# Side-chain chemistry in a minibinder for a bacterial XRE family regulator

This site on a bacterial XRE family transcriptional regulator poses a mixed chemical problem. Its helices, strands and loops present aromatic and aliphatic side chains close to charged and hydrogen-bonding groups, so a binder must cover nonpolar surface while giving polar neighbors suitable partners. All structures and binding effects described here are computed rather than measured, and may be mistaken.

Target sequence: MTDQAFKSAISQRLKAIRLQRQLSLDETAKLTGVSKAMLGQIERQESSPSISKLWQIAKGLNVSFSSFFSSSLILKSSQDRFQQDPNIELSILFPYSSDSGIEVFELSLTGFHEQHSVAHAVGIIEYVLVLEGVLELFYDDQWHILKAGQGTRFSADQKHIYKAQTDRVRFQNIIYYPPIVQLSQNRET

Starting binder sequence: SLLTPDEQRFKDQLREFLEDFKAETEALTRAGKLSLEEIMQAQSAYAIMYGRYDELVELEERRRR

Folding the sequences together gives this model.
């Protein structure tokens, strides 16, 4: 993979998202807080955006940050990964795909871990399926208890909490990112 | 170097990106500014980019053998 291929992938991904939403560069700048000039340079492969700019763009356009890097390639099992919390184990089952609008993770919470999560962007939906142990989820202003084999679906645009009720709980998390057109329709009124 | 100049430059760019990305993501996480889902997105992006960096390391190793 060359430097030009890296710039080209980000450029193609940004342009595809913008055109799918029928957005001008000006409108994209308003949604993301990134200048029209910078967005143009990225799309013309004249500049590589900083990490901070990529996060701004992803959040403003409501796409997974990994979409700028995702491919159909199978990830190596012996990859170097940073660890945020020793009580959270994470595996990527299905990387984000713009075709489906989903990504799928498998998580294990250990040590009776309680993970608080801030509200996600409007329209993002999470599905949780417990495989082992007992999970408590807080959403819709109440606690929901899930045993192995049970699952639930909730809107992630609210504060939510994952709590291991057993020393270890393992679950799969499917995250649905709604199509950009649906978000645009919701905002026009 | 057993990598071409272009390959070496790309490896160096990937290494810098990975270091900056890890540091920035860890800082945001400690500040409580990322949701769990955003942390999961960041780890996914890191794994993908590290895989590309590792491909260049393996290519260099093959050429040394």

The 65-residue binder meets the target mainly through two helices. Each variant is built on and compared with the template, meaning the best design so far. Mutated positions always belong to the binder.

## F17A

F17, in the first helix, rests against target I51 and F69. Replacing it with alanine is predicted to be roughly neutral, and the template stays. A17 touches target F6 instead, and binder A42 loses contact with target W55. The large ring appears dispensable here.

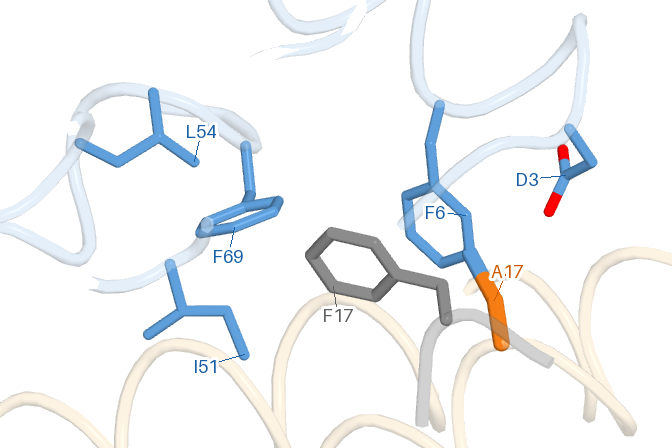
F17A is shown with target F6, I51 and F69, with the old side chain gray, the new one orange and target residues blue. Dashes in these pictures mark polar contacts in a single prediction; a bond that most other predictions lack is treated as absent in the text.

## E37Q/E38T/R52L

In the second helix, E37 hydrogen-bonds to target S117, H160 and Y162, despite lying near the like-charged E126. E38 lies on target W55 and forms a salt bridge with K59, while R52 grazes target M1.

The variant underperforms in silico and is dropped. It has no reliable modelled pose. Removing both carboxylates may weaken the hydrogen bonds and forfeit the salt bridge, but the mutations cannot be judged separately.

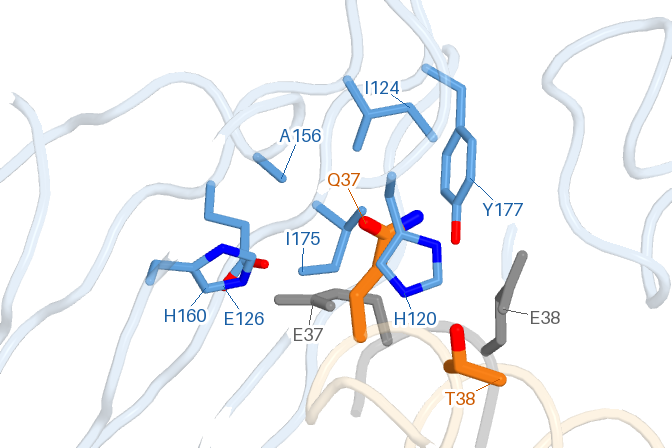
E37Q and E38T are shown near target H120, E126 and H160.

## A42R

A42, in the second helix, touches target W55 and F82. Arginine is favored by the calculation, and this variant becomes the template.

R42 lies against W55, where its long chain and guanidinium group could suit the indole face. The first helix also adjusts: binder D6 gains a backbone hydrogen bond with target D3, and Q13 gains one to the backbone of target P49, while F17 leaves target F69 and F21 leaves target I51. The benefit may therefore not be wholly local.

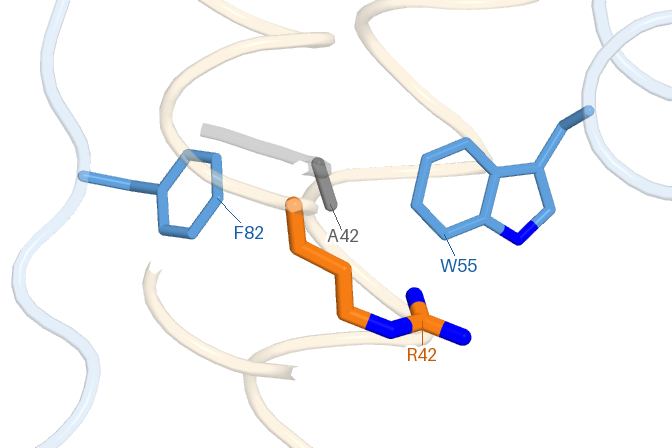
A42R is shown with target W55 and F82.

## R9K

R9, in the first helix, forms a salt bridge with target D3. With lysine the score is essentially unchanged, so the template is retained. K9 keeps the bridge and also packs against D3, suggesting that either positive side chain serves.

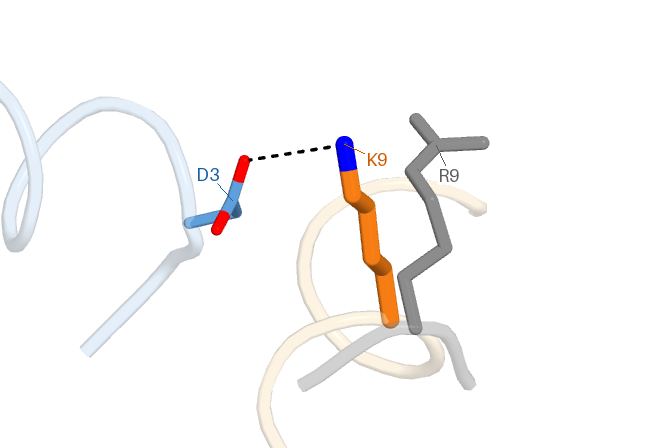
R9K is shown beside target D3.

## F10H/S35L/E55S

F10 nestles among target M1, T2, D3 and F6. S35, in the loop between the helices, touches target S117, and E55 only brushes target L73.

This combination is far inferior by the score and is set aside. The model cannot place it with confidence. Histidine may cover the target's N-terminal patch less well, or leucine may remove a serine suited to capping the second helix, but neither idea is tested alone.

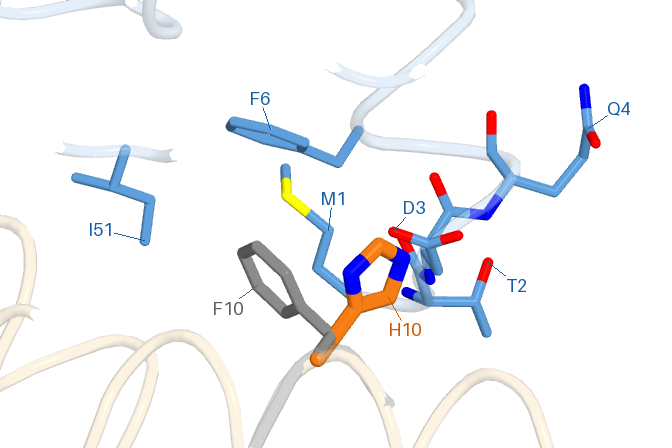
F10H, overlaid on the template's pose, is shown with target M1, T2, D3 and F6.

## E26Y

E26, in the first helix, makes only glancing contact with target Q83. The calculation has no real preference between it and tyrosine, and the template stands.

Y26 reaches target F82 and Q84, and binder D54 regains a salt bridge with target K76, while Y46 loses target R81. Extra contact along this loop evidently need not improve a design.

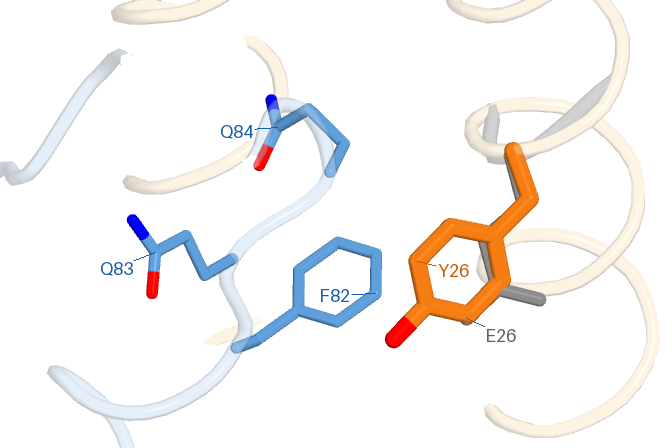
E26Y is shown with target F82, Q83 and Q84.

## L14M

L14, in the first helix, packs against target I51. Methionine performs about equally in silico and is not adopted. M14 scarcely reaches I51, and binder Q13 loses its hydrogen bond to target P49, which suggests that neither contact is decisive.

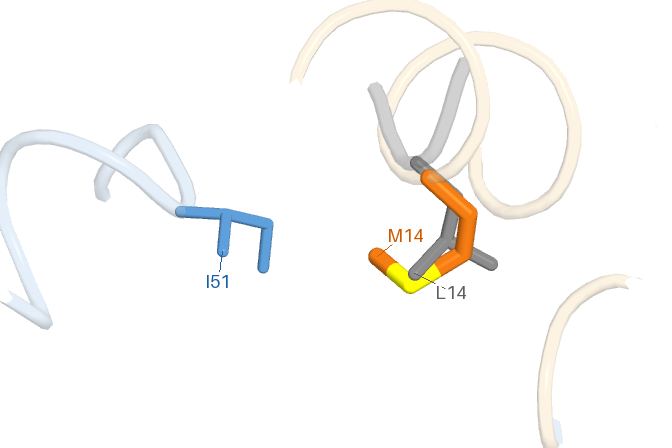
L14M is shown beside target I51.

## M40Q/M49P/Y50K

All three positions lie in the second helix. M40 sits against the target's strands at L90, F105, L107, N173 and I175. M49 contacts target I51, F65 and F69, and Y50 touches target D80.

The calculation disfavors the variant, which is discarded without yielding a dependable pose. Glutamine brings a polar amide to a largely hydrophobic surface, and proline tends to disrupt a helix. Either could contribute, as could the lysine.

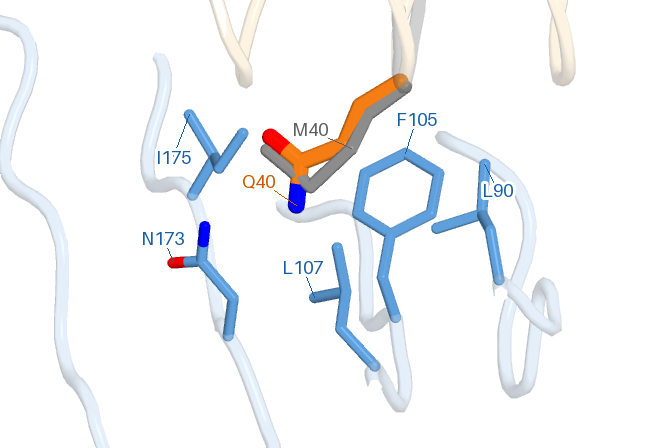
M40Q is shown with target L90, F105, L107, N173 and I175.

## F17N/K22L/S44V

In this template F17 contacts target I51 and S52, K22 leans on target F82, and S44 touches target F105. Together the mutations outperform the template in silico, and all are carried forward.

N17 lies against target S50 and I51, L22 keeps F82, and V44 reaches I92 as well as F105. Binder F21 returns to target I51, E24 hydrogen-bonds to S52, and E38 packs on W55, although the hydrogen bonds gained with A42R disappear. Leucine and valine plausibly match their nonpolar neighbors better, but the credit belongs to the set.

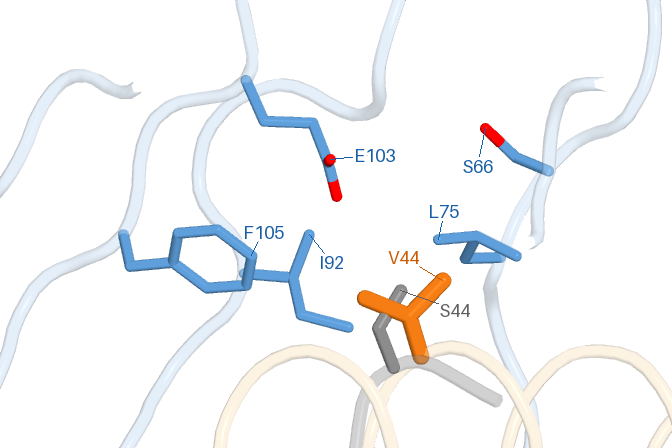
S44V is shown with target I92, E103 and F105.

## F10M/Q41R/R52Q

F10 covers the target's N-terminal patch, and R52 touches target M1. Q41, in the second helix, packs on target W55 and hydrogen-bonds to E103, Y177 and the backbone of F65.

The combination is predicted to be strongly deleterious and is not kept. M10 retains target D3 and F6 but loses M1 and T2, while Q52 still touches M1. R41 keeps W55 and Y177 but loses the bonds to E103 and F65, and binder E38 slips off W55. Glutamine's compact donor-and-acceptor amide may fit this spot better than arginine, even with an acid nearby, though the loss at position 10 could matter too.

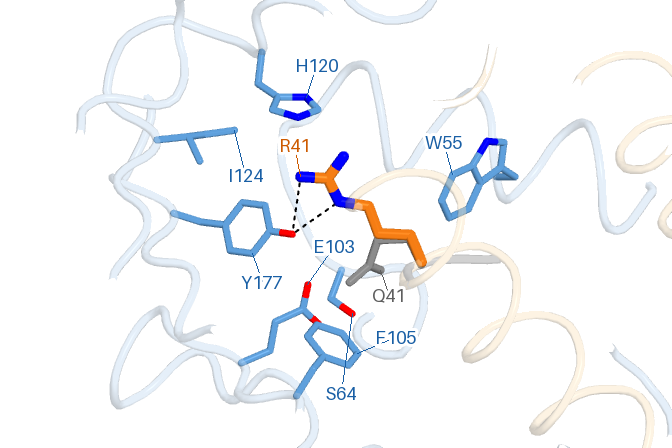
Q41R is shown with target W55, E103 and Y177.

## E38I/R42E/A47L

E38 and R42 both lie on target W55, with E38 also paired to K59. A47, further along the second helix, is only marginally in touch with target S78.

The variant underperforms by a wide margin in silico and is abandoned. Its placement is too uncertain for contacts to be read. Isoleucine cannot form the salt bridge, and glutamate reverses the charge beside the indole, so disruption around W55 is a plausible but unisolated cause.

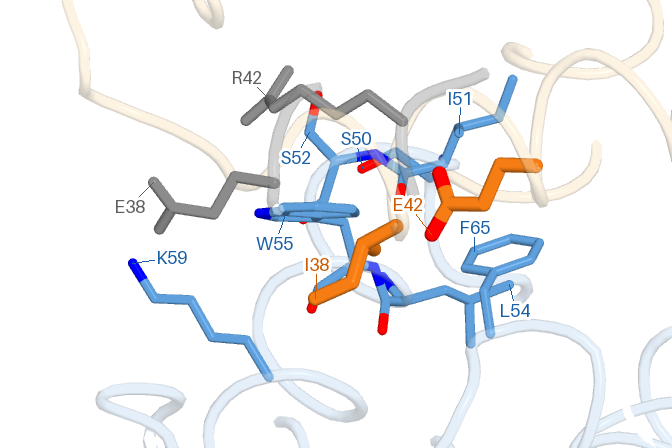
R42E and E38I, overlaid on the template's pose, are shown with target W55 and K59.

## Q13D/F21R/A47V

Q13 skims target D3 and S48, and A47 skims target S78. F21, in the first helix, packs against target I51, S52 and W55.

These mutations are heavily disfavored by the calculation, leaving the template in place. No trustworthy pose emerges. Arginine puts a charge where a ring covered nonpolar surface, although aspartate near target D3 or a branched valine in the helix could also be costly.

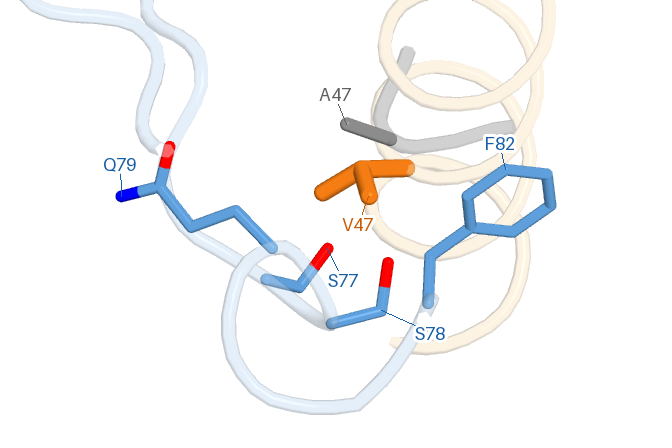
A47V, overlaid on the template's pose, is shown with target S77, S78, Q79 and F82.

## L18N

L18, in the first helix, contacts target I51. Asparagine is far inferior by the score, so leucine stays.

N18 hardly reaches I51. Because this mutation stands alone, it argues directly for a hydrophobic residue here. A similar loss of contact at position 14 is tolerated, so the cost may also reflect polarity or weaker packing within the binder.

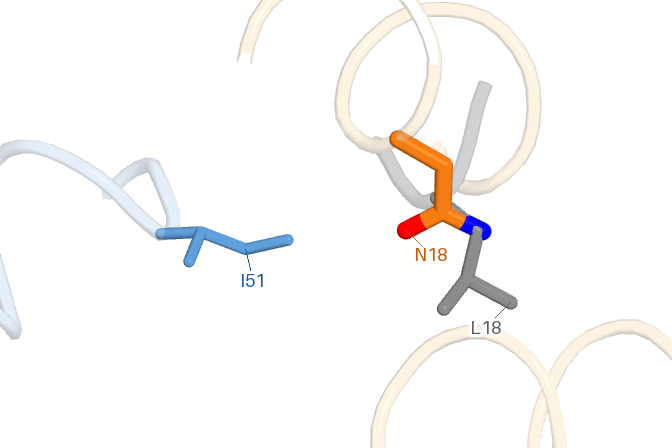
L18N is shown beside target I51.

## E38D

E38 rests on target W55 and pairs with K59. Shortening it to aspartate is predicted to be strongly beneficial, and the variant becomes the template.

D38 keeps both interactions. Elsewhere, binder N17 gains a hydrogen bond to the backbone of target I51, and F21 gains target F82. The shorter acid may let the helices seat more closely, but its own contacts do not explain the size of the gain.

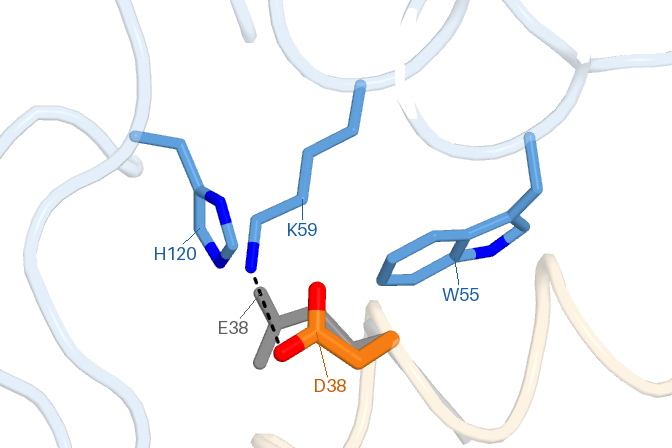
E38D is shown with target W55, K59 and H120.

## T29R

T29, late in the first helix, touches target D85. Arginine makes little difference in silico and is not carried forward. R29 keeps that contact and adds a hydrogen bond to the backbone of target Q84, while binder Y46 regains target R81. Solvent exposure may limit what such a bond is worth.

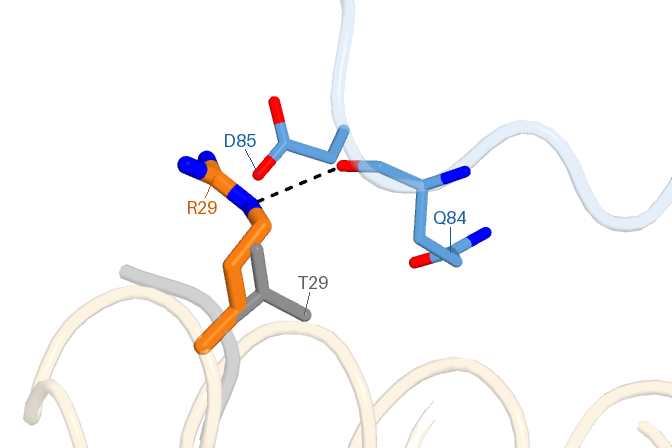
T29R is shown with target Q84 and D85.

## The resulting design

The best design carries F17N/K22L/E38D/A42R/S44V. It is far superior to the starting binder by the score, and its interface is predicted with confidence.

Final binder sequence: SLLTPDEQRFKDQLRENLEDFLAETEALTRAGKLSLEDIMQRQVAYAIMYGRYDELVELEERRRR

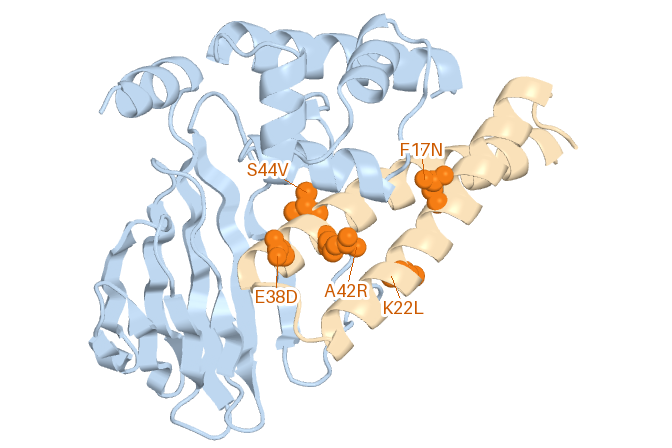
The whole final complex is shown with the target pale blue, the binder pale orange and the side chains that differ from the start as orange spheres.

## What this target wants

The clearest predicted preferences are for aspartate over glutamate at binder position 38, beside target W55 and K59; arginine over alanine at 42, against W55; and leucine over asparagine at 18, against I51. Each rests on a single mutation. N17, L22 and V44 are favored as a group.

With less direct support, the predictions favor keeping hydrophobic coverage: F10 on the target's N-terminus, F21 on I51 and W55, M40 on the strands, and M49 on F65 and F69. They likewise favor retaining E37, which bonds to target S117, H120, H160 and Y162, and Q41, which bonds to E103, Y177 and the F65 backbone.

The substitutions tried at binder positions 9, 14, 26 and 29 are predicted to change little. The calculations argue against making the hydrophobic positions polar, stripping the acids from 37 and 38, or placing proline in the second helix, although most of those warnings come from combined mutations.